# Minibinder design against a louse fatty acid-binding protein

The target, a putative fatty acid-binding protein from Anoplura: MERYLNKKYRLVESENYDEYLKRTKVRLFFRKLEQIVRQTIKLYEKDGKYVFETYWPMVSVSAVFRPGISFDEQRIDGVHVKSIIEFKDNKMIHTQKVNDEETKFVREYSDKQIKTTITCGNVICHRMYARVYER

The starting minibinder, 78 residues long: GKEITIPFLYPASDGDSDSSDSEDGYHTVNIIRLRFPDSDDSEESRRLQRLQLIWAANRVENARRQVPNIRIFITVRN

The two are predicted to dock like this:
Amino acid sequence: MERYLNKKYRLVESENYDEYLKRTKVRLFFRKLEQIVRQTIKLYEKDGKYVFETYWPMVSVSAVFRPGISFDEQRIDGVHVKSIIEFKDNKMIHTQKVNDEETKFVREYSDKQIKTTITCGNVICHRMYARVYER
Amino acid sequence: GKEITIPFLYPASDGDSDSSDSEDGYHTVNIIRLRFPDSDDSEESRRLQRLQLIWAANRVENARRQVPNIRIFITVRN
């Protein structure tokens, strides 16, 4: 994973994301906002912990964690969840649990892209992020 | 431009030794940042700004409602 740190990837393709949001009962306001804006994501290391940042045009959210250790997190709609993030080779495996339901984000990193698969019950969502180069 | 930073400090769980990195029994695990460009005055940009402010406000409200003793700080930089 070290080779993918401090690099930004912007969402360029999204498939079945609204079905995932509906499955988890994310309210319409948040679903509509996600249709208007594109996420950019970045992973980096700070003070012996990892930071996963998500960027929208005027707002960003940082989640601070240690691999394999449960932490408190908010979904995009602000609902509190318990999360664990693990690394396996070039994959970031992010599990969220709330109300006895589990959502799994498998992010496969490469130099040029991240392929994300979101699984919640019988809903499978695919999202692809392309590398963004900053000057 | 103006920047607003909102760290969310979650109380450590009782007897949770796996995440004992706390200061004063609290862990910073989520940080929201809002950035406002200096020269953005289009109607569409202002509408998006309002929506993202509402989005951030809802996340703060939900956190306070759902997590007892959460500490949330707001810092403004110019």

At the site, the binder's second strand pairs with the target's backbone at Met58, Ser60, Ser62 and Val64. The binder's helix runs from the target's Phe29, Phe30 and Leu33 to its Gln74–His80 segment. All structures and outcomes here are computed, with each change's effect inferred from a predicted interface rather than measured.

## 1. D21Q and R59V

This mutant is predicted to bind about as strongly as the starting design, which remains the running best. Binder Gln21 stays against target Lys49 but lacks aspartate's salt bridge. In the helix, binder Val59 touches target Gly78, giving up arginine's hydrogen bonds to the backbone of Arg75 and Ile76. Those polar contacts appear dispensable in this combination.

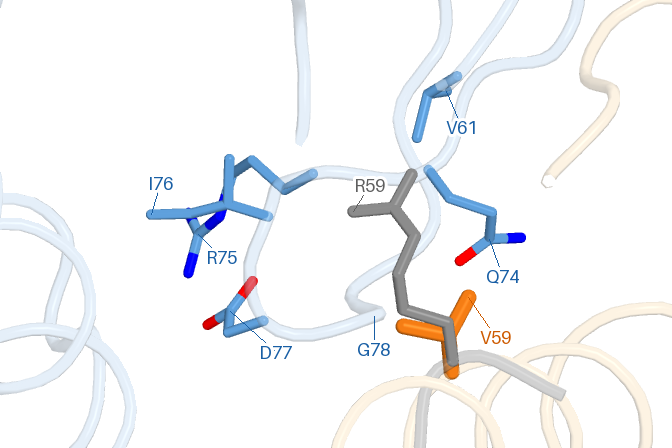
R59V near target Gln74, Arg75, Ile76 and Gly78, with the old side chain gray, the new one orange and target residues blue. Each close-up shows one of several predicted models, with close polar atoms joined by dashes; some don't hold up in repeat predictions, and the text doesn't count them.

## 2. F8E and I32L

Predicted affinity declines sharply, and the binder cannot be reliably placed. Its Phe8 had rested against target Gln74, while its Ile32 only grazed Val59, Ser60 and Val61. Replacing a ring with a charge, or isoleucine with a residue less suited to strands, could unsettle the binder's sheet; the contacts do not decide between them.

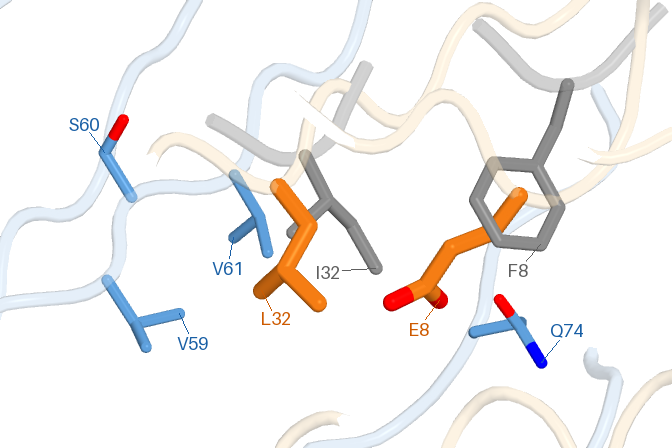
I32L and F8E with target Val59, Ser60, Val61 and Gln74.

## 3. I54A and Q66K

Interaction with the target is expected to be essentially unaffected, and neither change is kept. Binder Ala54 no longer reaches target Phe29. Binder Lys66 still lies against target His80, without glutamine's backbone hydrogen bond. Both lost contacts seem to contribute little.

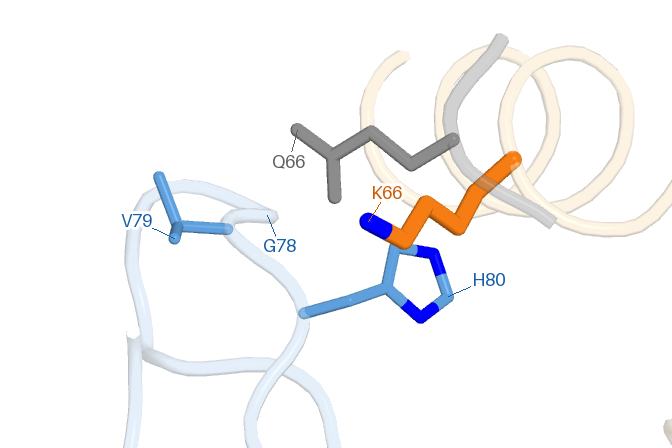
Q66K beside target Gly78, Val79 and His80.

## 4. I32F and Q52K

The mutant binds less strongly than the running best in the prediction. Binder Phe32 makes fuller contact with target Val59 and Val61, but binder Lys52 loses glutamine's contact and backbone hydrogen bond with target Met58. The binder's Trp55 also leaves target Val61. Added hydrophobic bulk may be failing to compensate for a less well seated helix.

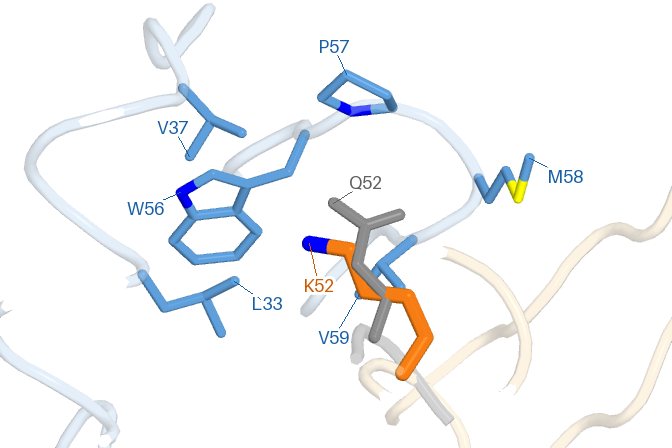
Q52K near target Pro57, Met58 and Val59.

## 5. L34R and R35Y

Computed affinity falls steeply, leaving no dependable binding arrangement. Binder Leu34 had covered target Val59, a nonpolar surface poorly suited to arginine's charge. Binder Arg35 had bonded to target Met58 through its backbone, which tyrosine could in principle also do. That makes L34R the more obvious suspect, though it is not isolated.

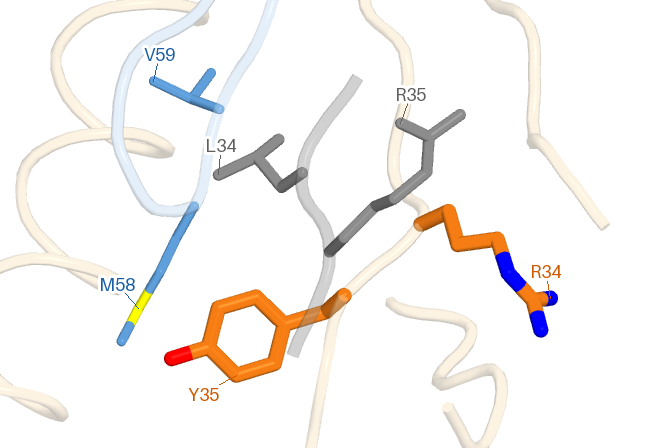
L34R and R35Y overlaid on the running best's pose, with target Met58 and Val59.

## 6. R59D and V67K

Interaction is predicted to be strongly disfavoured, with no settled position for the binder. Aspartate at binder position 59 cannot donate arginine's side-chain hydrogen bonds and brings negative charge toward the target's backbone carbonyls and Asp77. Lysine at binder position 67 replaces a small nonpolar contact with target His80. Either new charge could be responsible.

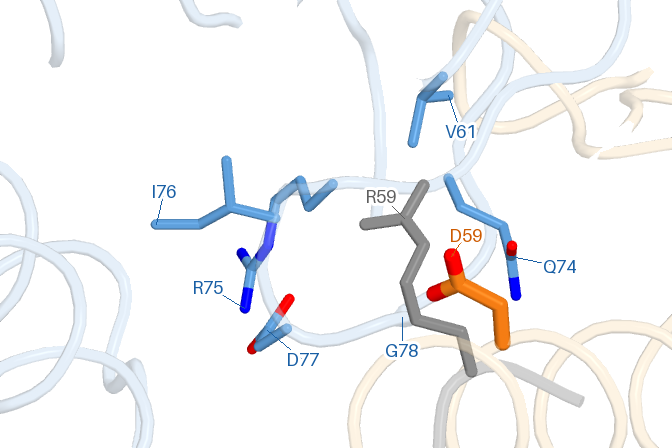
R59D overlaid on the running best's pose, beside the target's Gln74–Gly78 segment.

## 7. T28L and R59A

Modelled binding is weaker than for the running best. Binder position 28 only brushes target Val64 with either side chain. Binder Ala59 sheds arginine's hydrogen bonds and hardly reaches target Gln74 or Gly78. Since valine was tolerated in mutant 1, the difficulty may be too little side chain to cover this surface.

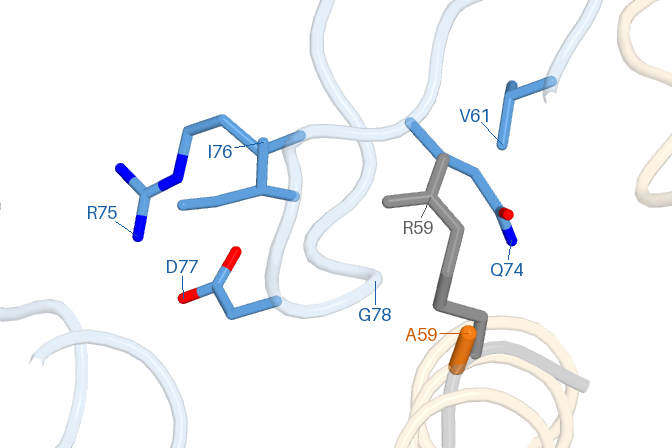
R59A near target Gln74, Arg75, Ile76 and Gly78.

## 8. Y10H and L51V

Predicted affinity declines. Binder His10 keeps tyrosine's contact with target Asp72, adds a hydrogen bond to it and reaches His80. Binder Val51 still touches target Leu33, although valine is smaller and less suited to a helix than leucine. The contacts offer no clear explanation, and a new hydrogen bond does not guarantee a gain.

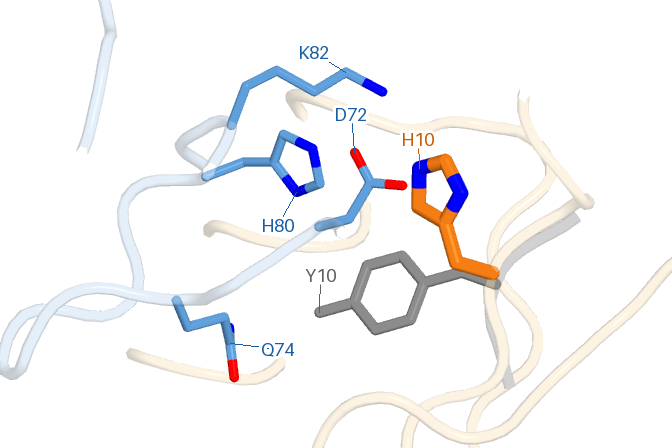
Y10H with target Asp72, Gln74, His80 and Lys82.

## 9. I32R and R33L

Interaction is expected to be heavily disfavoured, and the complex cannot be modelled with confidence. Binder Arg33 had formed a salt bridge with target Glu53 and a hydrogen bond with Ser62; leucine can make neither. The new arginine at binder position 32 is unlikely to substitute, because neighbouring strand residues point opposite ways, putting it near target Val59 and Val61.

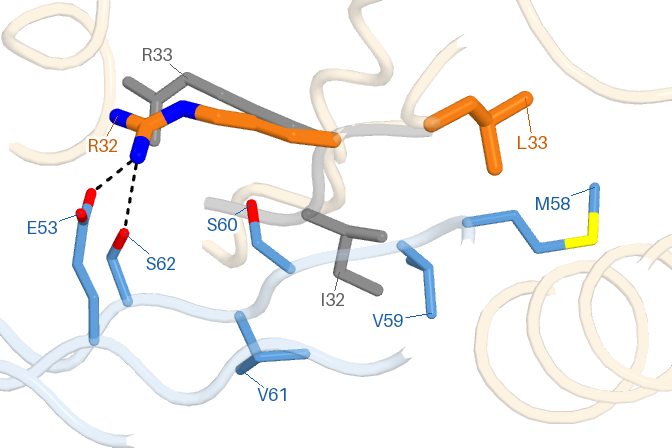
R33L and I32R with target Glu53, Val59, Val61 and Ser62.

## 10. D21R and L51I

Predicted binding matches the running best closely, so the pair is not retained. Binder Arg21 trades a salt bridge for positive charge near target Lys49 and Arg66. Binder Ile51 keeps target Leu33 and adds Phe29. The effects could cancel, but together with mutant 1 this suggests that the loop's salt bridge matters little.

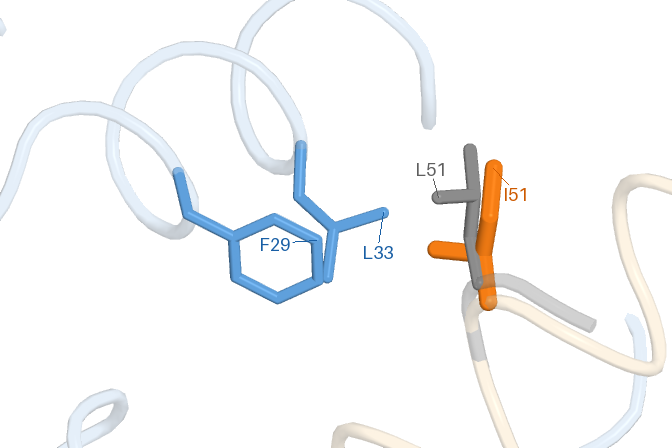
L51I against target Phe29 and Leu33.

## 11. R59S and V67L

Affinity drops in the prediction. Binder Ser59 preserves a hydrogen bond from its own backbone to target Gln74, but loses arginine's packing there and its bonds to Arg75 and Ile76. Binder Leu67 meets target His80 as valine did. The result fits the idea that very small residues leave position 59 underfilled.

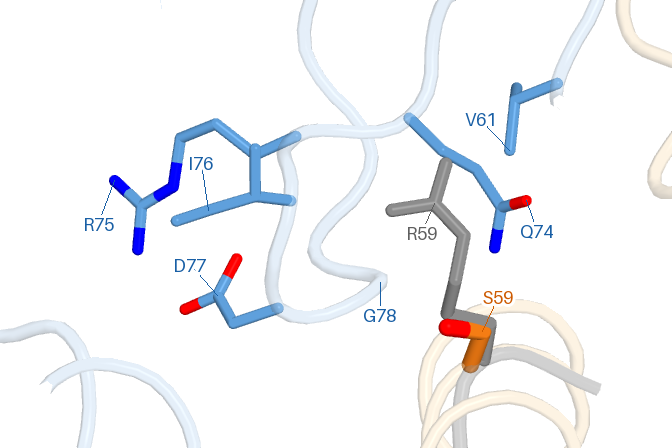
R59S beside target Gln74, Arg75 and Ile76.

## 12. L34M and R59A

Interaction is computed to be disfavoured. Binder Met34 maintains leucine's nonpolar contact with target Val59, while binder Ala59 again only skims target Gln74 and Gly78. R59A has now accompanied a predicted loss with different partners, making it the likelier cause, although it has not been tested alone.

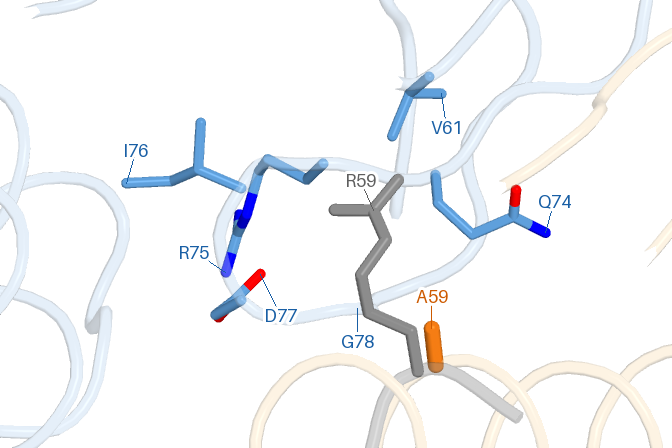
R59A with target Val61 and the Gln74–Gly78 segment.

## 13. R33Q and R35A

The mutant is predicted to bind far less strongly, with no trustworthy placement. Glutamine at binder position 33 can hydrogen-bond but cannot replace the salt bridge to target Glu53. Alanine at binder position 35 retains the backbone groups that met target Met58, though it favours strands less. As in mutant 9, losing Arg33 is a plausible cause.

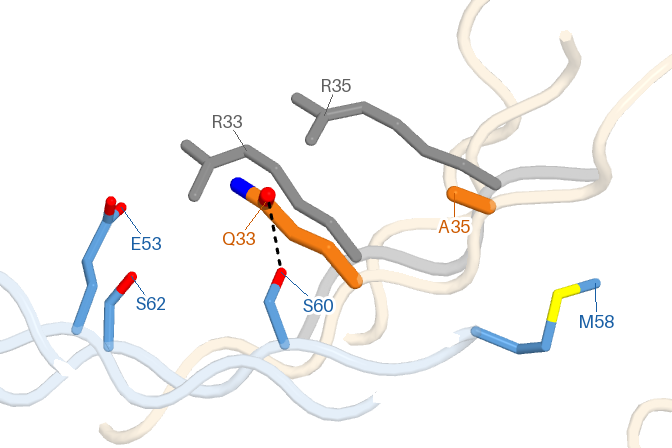
R33Q and R35A with target Glu53, Met58, Ser60 and Ser62.

## 14. L34R and L48I

Expected affinity falls greatly, and no reliable complex emerges. The change at binder position 48, which touched target Pro57, preserves size and hydrophobicity. Arginine at binder position 34 again brings charge to the place where leucine met target Val59. The parallel with mutant 5 suggests that this position needs to stay nonpolar.

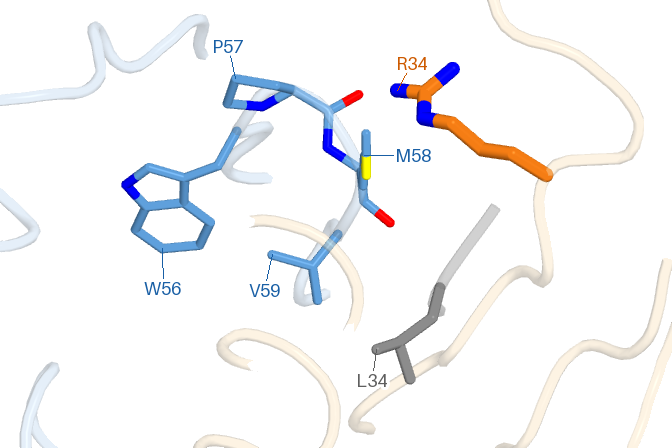
L34R overlaid on the running best's pose, near target Trp56, Pro57, Met58 and Val59.

## 15. D18M and V29R

Interaction is predicted to be favoured, and this mutant becomes the running best. Binder Arg29 keeps the backbone pairing with target Val64 but loses valine's contact with Asp72. The neighbouring binder Asn30 switches its hydrogen bond from the backbone of target Asp72 to Gln74. Binder Met18 has no consistent partner, where aspartate grazed target Ile69. A small adjustment of the strand may help, but the contacts do not clearly explain the gain.

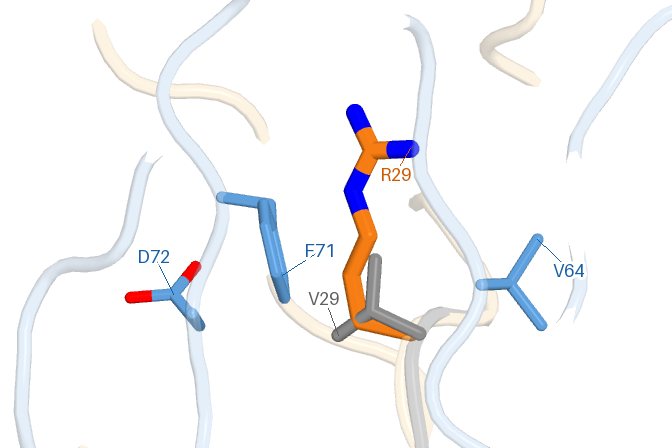
V29R beside target Val64, Phe71 and Asp72.

## 16. R33F and R59L

Modelled binding is much weaker than for the new running best, and the binder's placement becomes uncertain. Binder Phe33 cannot form arginine's bonds to target Glu53 and Ser62, and binder Leu59 cannot form its side-chain bonds along target Gln74–Ile76. Because a nonpolar residue at 59 was tolerated earlier, the loss of Arg33 looks more damaging.

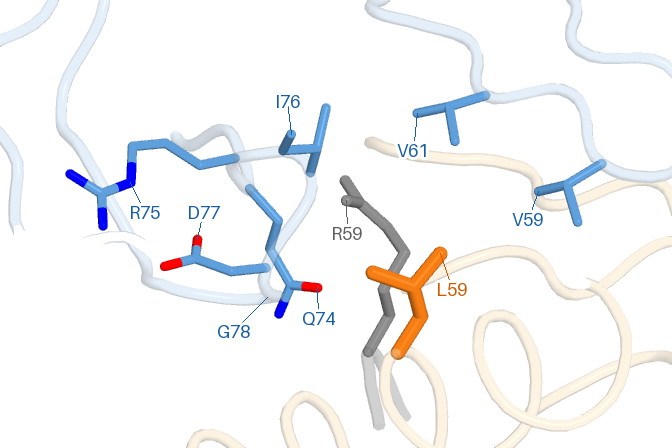
R59L near target Val61, Gln74, Arg75 and Ile76.

## 17. F8Q and N58L

Computed affinity declines. Binder position 8 makes only glancing contact with target Gln74, before and after. Binder Leu58 touches target Phe29 as well as Phe30, but gives up asparagine's hydrogen bond to the backbone of target Asp77. A polar group may suit this border of the aromatic patch, or Phe8 may support the binder's own fold.

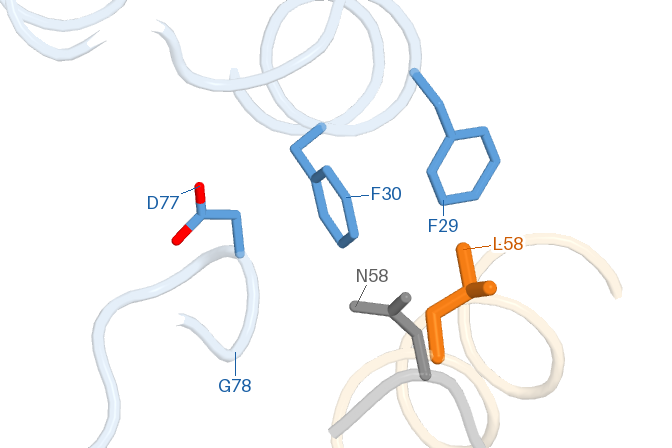
N58L with target Phe29, Phe30, Asp77 and Gly78.

## 18. M18D and L34V

The prediction favours this mutant's interaction, and both changes carry forward. Binder position 18 returns to aspartate, lightly touching target Arg66 and Ile69. Binder Val34 contacts target Met58 where leucine met Val59, and the binder's Phe36 and Leu53 also close in on Met58. Valine suits a strand, and its smaller size may let these nonpolar groups gather. The restored aspartate shows that Met18 is unnecessary for the predicted improvement over the start.

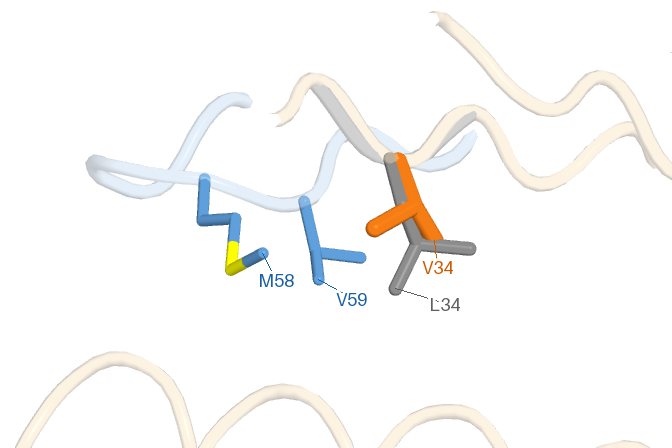
L34V beside target Met58 and Val59.

## 19. N30Q and N62S

The mutant is predicted to bind more strongly than the running best and replaces it. Binder Gln30 keeps the hydrogen bond to target Gln74 and, being longer, also reaches Val61. Binder Ser62 stays against target Gly78, while binder Gln66 gains a hydrogen bond to Gly78's backbone and contact with Val79. The smaller serine may let the helix approach more closely, though either change could drive the gain.

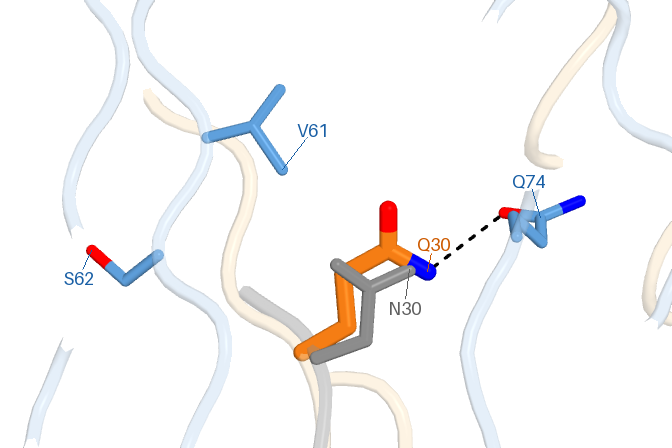
N30Q with target Val61, Ser62 and Gln74.

## What the target wants from a binder

The best design overall is mutant 19, carrying V29R, N30Q, L34V and N62S: GKEITIPFLYPASDGDSDSSDSEDGYHTRQIIRVRFPDSDDSEESRRLQRLQLIWAANRVESARRQVPNIRIFITVRN

Its interface is modelled with confidence, and its predicted binding is far better than the starting design's.

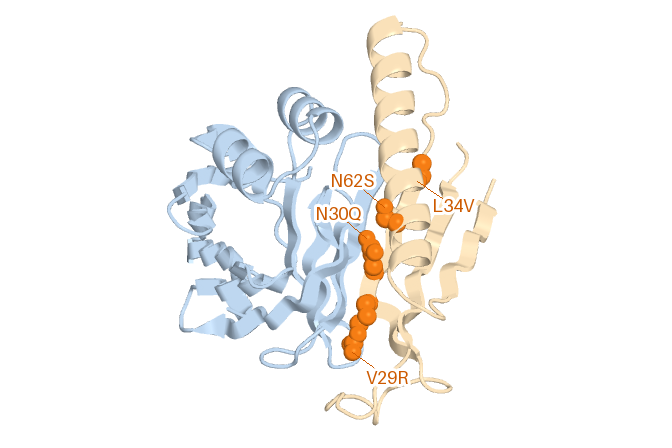
The final complex, with the target pale blue, the binder pale orange and side chains that differ from the start shown as orange spheres.

The predictions favour a strand paired with the target's backbone from Met58 to Val64. On that strand, they favour Arg33 facing target Glu53 and Ser62, and a compact nonpolar residue at position 34 against Met58 and Val59. Arginine at 29 and glutamine at 30, the latter reaching target Val61 and Gln74, both arrived in improved pairs.

In the binder's helix, Trp55 lies among target Phe30, Leu33, Trp56, Val59, Val61 and Ile76. It appears central but was never varied. The favoured designs surround it with Leu51 on the target's nonpolar patch and with Gln52, Asn58 and Arg59 bonding to exposed target backbone, followed by a small Ser62 against Gly78. Valine is also tolerated at 59, and binder positions 21, 54 and 66 appear permissive.

The predictions argue against replacing binder Arg33, putting arginine at 34, or using alanine, serine or aspartate at 59. Both strands deserve caution even where target contact is light, since every mutant altering binder Phe8 or Ile32 fared worse. All changes came in pairs, so these preferences remain inferences, firmest where the same position recurs with different partners.